# Substitutions in a minibinder directed at a VapC family toxin

The binder covers a largely nonpolar surface of helices and loops on its target, a VapC family toxin from an alphaproteobacterial type II toxin-antitoxin system. Two loop aspartates add negative charge to this surface. The binder, 91 residues long, meets it with helices 1 and 3.

Target sequence: MYFDGTTLITLLADPDRAAAALVGAHRRFTSPLAVIEVLAARPDAGVTEFLDAQGIELRDMPPAHRLVEFAQAEGGADVGRLLHGACAAYYEAEVFVLPPQV

Starting binder sequence: MNIFERLFKAVENLVKAILELLILKFEKKGDKEAAEKSKKRIYKALEKARKAWDKYQEFLKKNGGKDKEKEKKLERELVKALWDVIIEIIS

All structures and outcomes here come from computational prediction, and none is measured experimentally. Each design is made from, and compared with, the template, meaning the best sequence so far. Substituted residues always belong to the binder.

## Design 1

Aspartate stands in place of Leu21, which rests against target Val68 and Ala71, and isoleucine in place of Leu82, which meets target Ile36. Predicted affinity falls sharply. Ile82 keeps its contact, but Asp21 only grazes target Ala71. Exchanging nonpolar packing for a charge is the likelier cause, although the two substitutions are not separated.

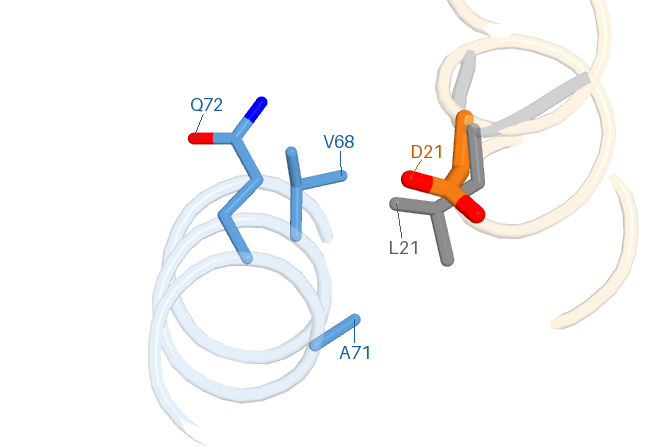
Aspartate in place of Leu21 beside target Val68, Ala71 and Gln72, with the old side chain gray, the new one orange and target residues blue. Here and below, any dashes link polar atoms that lie close in one sampled model; the text counts only contacts that most of the models share.

## Design 2

This design has arginine in place of Leu7, which nestles among target Pro32, Val35 and Ile36, and proline in place of Ile90, which touches target Val79. Predicted binding is much weaker. The binder cannot be placed reliably, so its new contacts are unknown. A charge in a nonpolar patch and a proline in a helix could both be disruptive.

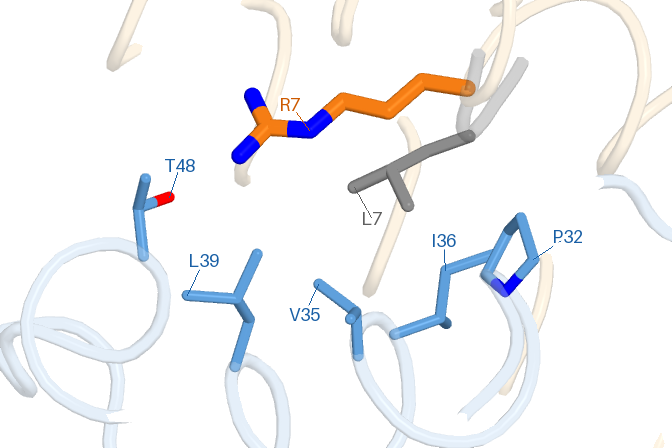
Arginine in place of Leu7, with target Pro32, Val35, Ile36 and Leu39.

## Design 3

Leucine appears in place of Phe4, which skims target Leu39, and glutamine in place of Glu20, which lies against target Val68. Predicted affinity falls. Leu4 has no consistent partner, Gln20 keeps its contact, and binder Leu24 now packs against target Gln72. These small shifts do not clearly explain the loss.

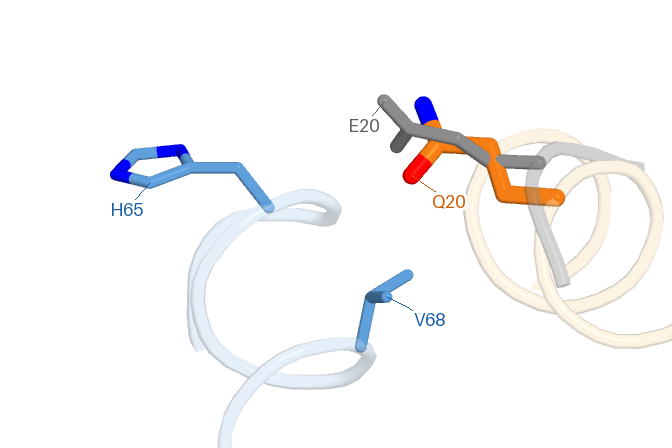
Glutamine in place of Glu20, with target His65 and Val68.

## Design 4

Binder helix 3 takes alanine in place of Val79 and methionine in place of Ile86, residues that contact target Leu39 and Leu33, respectively. The result is far weaker predicted binding. Both contacts persist, leaving the cause unclear, though a smaller alanine or a more flexible methionine may fit less snugly than the branched originals.

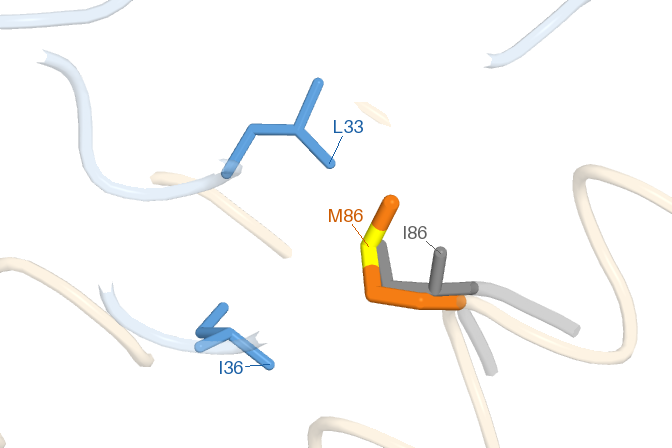
Methionine in place of Ile86, with target Leu33 and Ile36.

## Design 5

Tyrosine goes in place of Ala10, which sits against target Pro32, and isoleucine in place of Ala17, which meets target Ala64 and Leu67. Predicted affinity falls steeply. Tyr10 adds contacts with target Ile36 and Met61, while Ile17 loses target Leu67. Binder Asn13 also loses its hydrogen bonds to the target backbone. The larger side chains may push helix 1 out of a close fit.

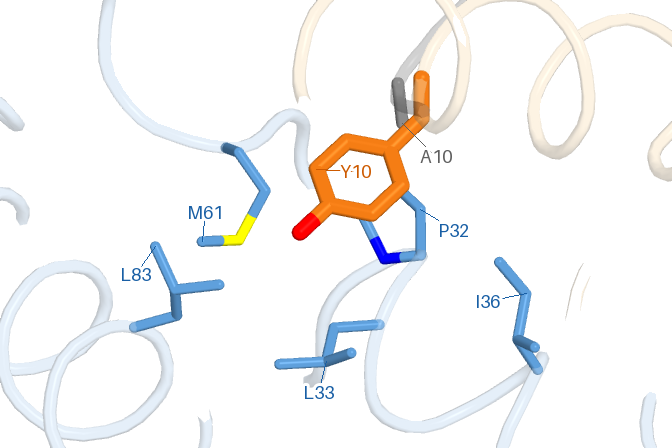
Tyrosine in place of Ala10, with target Pro32, Ile36 and Met61.

## Design 6

The substitutions are tryptophan in place of Val11, which brushes target Ile36, and glutamine in place of Ile90, which contacts target Val79. Binding is predicted to be much weaker. Trp11 finds no stable contact, and Gln90 only skirts target Asp78 and Gly80. Binder Ile3 leaves target Leu58, and the hydrogen bonds from binder Asn13 disappear. Added bulk at position 11, lost nonpolar packing at position 90, or both may be responsible.

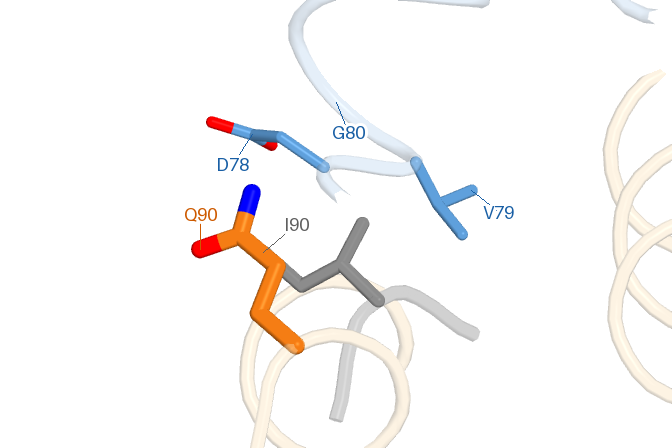
Glutamine in place of Ile90, with target Asp78, Val79 and Gly80.

## Design 7

Here alanine is in place of Arg6, and threonine in place of Ala17. Arg6 forms a salt bridge with target Asp60, lies along target Leu58 and hydrogen bonds to its backbone, while Ala17 touches target Ala64 and Leu67. A large fall in predicted affinity follows. Ala6 keeps none of arginine's interactions, a plausible cause. Thr17 retains both neighbors, though its bulk may matter, and binder Asn13 again loses its hydrogen bonds.

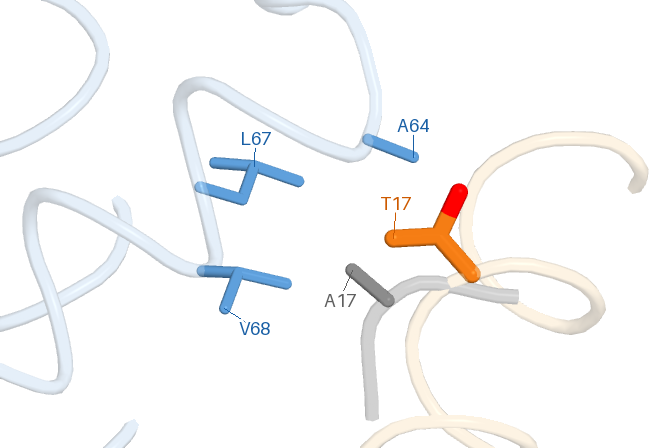
Threonine in place of Ala17, with target Ala64, Leu67 and Val68.

## Design 8

Lysine in place of Arg6, the partner of target Leu58 and Asp60, accompanies arginine in place of Leu7, which covers target Pro32, Val35 and Ile36. Predicted binding is far weaker. No trustworthy arrangement of the complex emerges. Design 2 shares Arg7 and behaves alike, suggesting that this patch tolerates charge poorly, though neither design isolates the substitution.

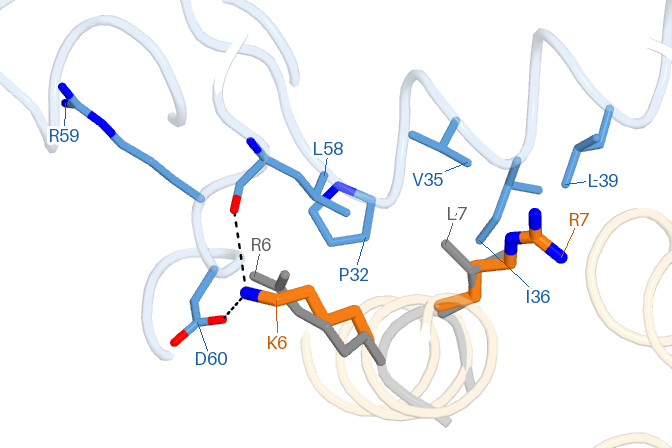
Lysine in place of Arg6 and arginine in place of Leu7, with target Pro32, Val35, Ile36, Leu58 and Asp60.

## Design 9

Glycine sits in place of Ala17, next to target Ala64 and Leu67, and valine in place of Ile90, next to target Val79. Predicted affinity is essentially unchanged. Gly17 makes only glancing contacts, and Val90 meets target Gly80. Binder Leu24, Lys25 and Val79 gain contacts with target Gln72, Val79 and Ala40, respectively, which may compensate. Binder Asn13 loses its hydrogen bonds here too, so they seem dispensable. The template stays the same.

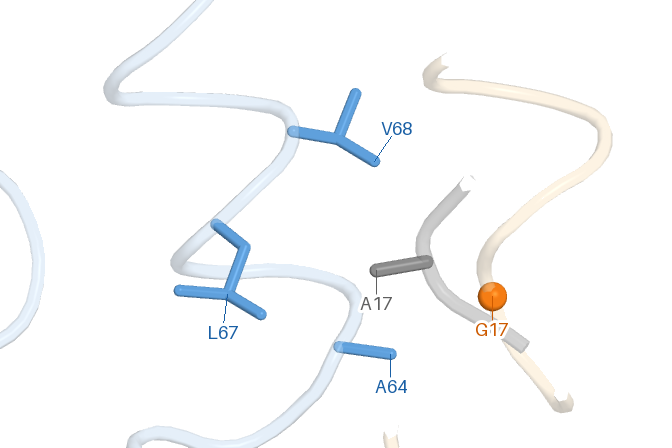
Glycine in place of Ala17, with target Ala64, Leu67 and Val68.

## Design 10

Helix 1 receives leucine in place of Glu20, which contacts target Val68, and lysine in place of Leu24, which lightly touches target Val68 and Gln72. Predicted binding holds about level, and neither substitution is kept. Leu20 still meets target Val68, and Lys24 just reaches target Gln72. These positions probably lie at the rim, where solvent accommodates varied side chains.

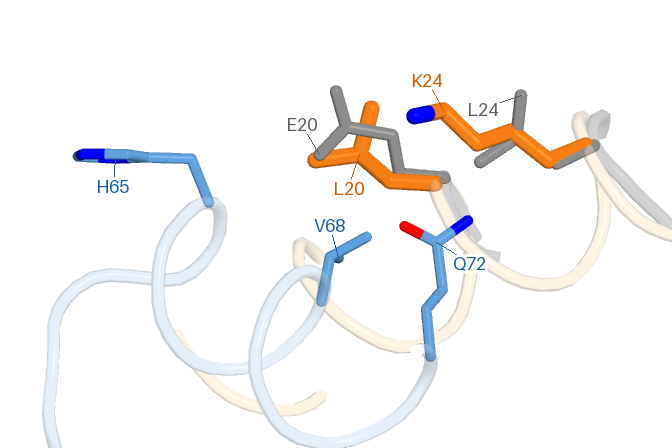
Leucine in place of Glu20 and lysine in place of Leu24, with target His65, Val68 and Gln72.

## Design 11

Isoleucine is used in place of Arg6, which engages target Leu58 and Asp60, and aspartate in place of Ala10, which faces target Pro32. Predicted affinity falls by a wide margin. Ile6 makes only faint contacts. Asp10 gains a hydrogen bond to the backbone of target Met61 but lies close to target Asp60. Repulsion between the carboxylates, together with the lost salt bridge, probably outweighs that gain.

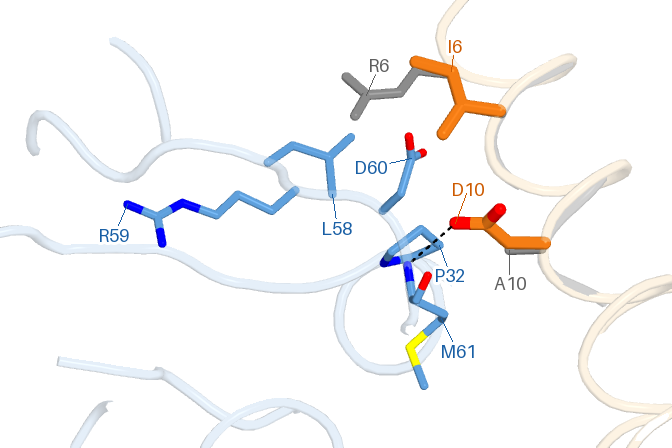
Isoleucine in place of Arg6 and aspartate in place of Ala10, with target Pro32, Leu58, Asp60 and Met61.

## Design 12

This design carries valine in place of Trp83, which spans target Ile36, Glu37 and Ala40, and phenylalanine in place of Ile90, which meets target Val79. Predicted binding is weaker. Val83 reaches only target Ala40, and binder Arg76 and Leu82 lose packing against target Pro43 and Ile36. Phe90 spreads over target Val79, Gly80 and Leu83, apparently without making up for the missing tryptophan ring.

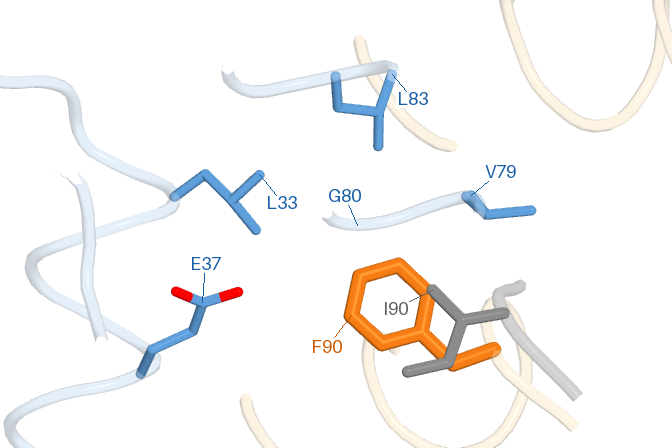
Phenylalanine in place of Ile90, with target Val79, Gly80 and Leu83.

## Design 13

Valine comes in place of Leu7, which contacts target Pro32, Val35 and Ile36, and glutamine in place of Arg76, which touches target Pro43 and forms a salt bridge with target Asp44. Predicted affinity falls greatly. Val7 keeps all three neighbors, whereas Gln76 has no lasting contact. The lost charge pair is a likely cause, though the shorter valine may contribute.

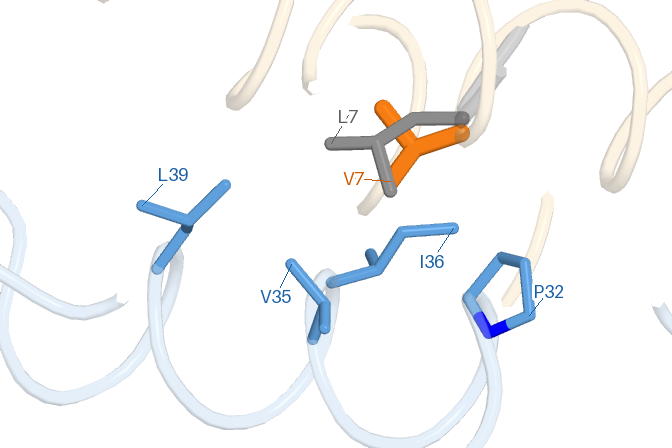
Valine in place of Leu7, with target Pro32, Val35, Ile36 and Leu39.

## Design 14

Threonine in place of Asn13 is paired with lysine in place of Arg76. Asn13 rests against target Pro63 and Ala64 and hydrogen bonds to the backbone of target Pro62 and Ala64, while Arg76 engages target Pro43 and Asp44. Predicted affinity rises, and both substitutions enter the template.

Thr13 keeps the packing without the hydrogen bonds, and Lys76 preserves both packing and salt bridge. Binder Leu14 and Leu24 gain contacts with target Leu33 and Gln72. Helix 1 may be better seated, but neither substitution can be credited alone.

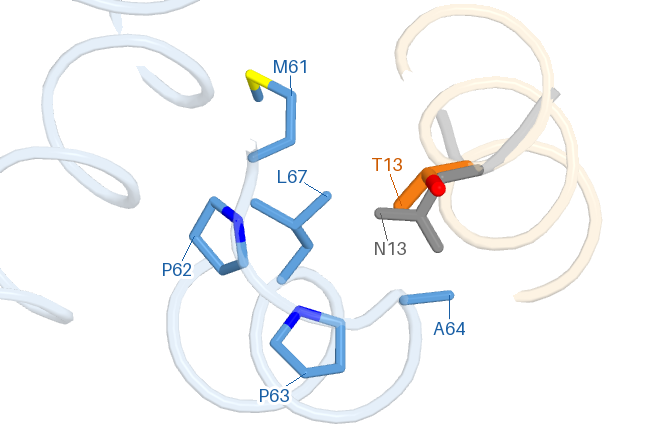
Threonine in place of Asn13, with target Pro62, Pro63 and Ala64.

## Design 15

The new template takes histidine in place of Arg6, which holds target Leu58 and Asp60, and alanine in place of Leu21, which covers target Val68 and Ala71. Weaker binding is predicted. His6 only grazes target Pro32 and Asp60, and Ala21 hardly reaches target Val68. Binder Leu14, Leu24 and Leu82 also lose contacts. Both replacements are probably too short to reproduce the original interactions.

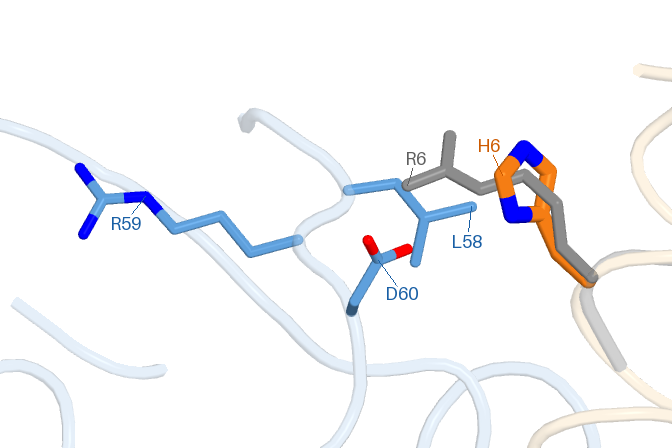
Histidine in place of Arg6, with target Leu58, Arg59 and Asp60.

## Design 16

Methionine stands in place of Leu14, which contacts target Leu33 and Leu83, and valine in place of Ile90, which contacts target Val79. Predicted binding is stronger, and both substitutions are kept. Met14 retains both leucines and also reaches target Met61, while Val90 stays against target Val79. The longer, flexible methionine may fill this nonpolar space better, although its effect is not isolated.

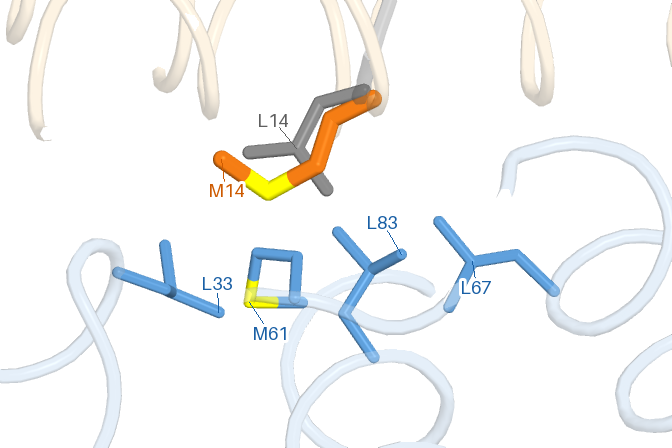
Methionine in place of Leu14, with target Leu33, Met61, Leu67 and Leu83.

## What the predictions favor

Design 16 is the best overall, with a confidently modelled interface and stronger predicted binding than the starting binder. It carries Thr13, Met14, Lys76 and Val90.

Final binder sequence: MNIFERLFKAVETMVKAILELLILKFEKKGDKEAAEKSKKRIYKALEKARKAWDKYQEFLKKNGGKDKEKEKKLEKELVKALWDVIIEIVS

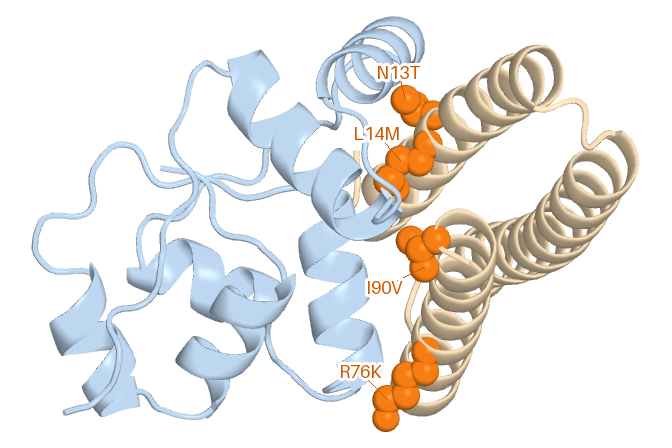
The whole final complex, with the target pale blue, the binder pale orange and side chains that differ from the start as orange spheres.

Because substitutions come in pairs, preferences at single positions are inferences. The predictions favor a nonpolar binder face flanked by two positive charges: arginine at position 6 for target Asp60 and the Leu58 backbone, and lysine or arginine at position 76 for target Asp44.

On binder helix 1, they favor leucine at positions 7 and 21, methionine at 14, and small residues at the close approaches, 10 and 17. Threonine at 13 suffices without hydrogen bonds to the target backbone. On binder helix 3, they favor the broad ring of Trp83 and branched nonpolar residues at 79, 86 and 90.

The changes to avoid in the binder, according to these predictions, are charge at 7 or 21, an acid at 10 beside target Asp60, added bulk at 10 or 17, proline or glutamine at 90, a small residue at 21 or 83, and the loss of either salt bridge.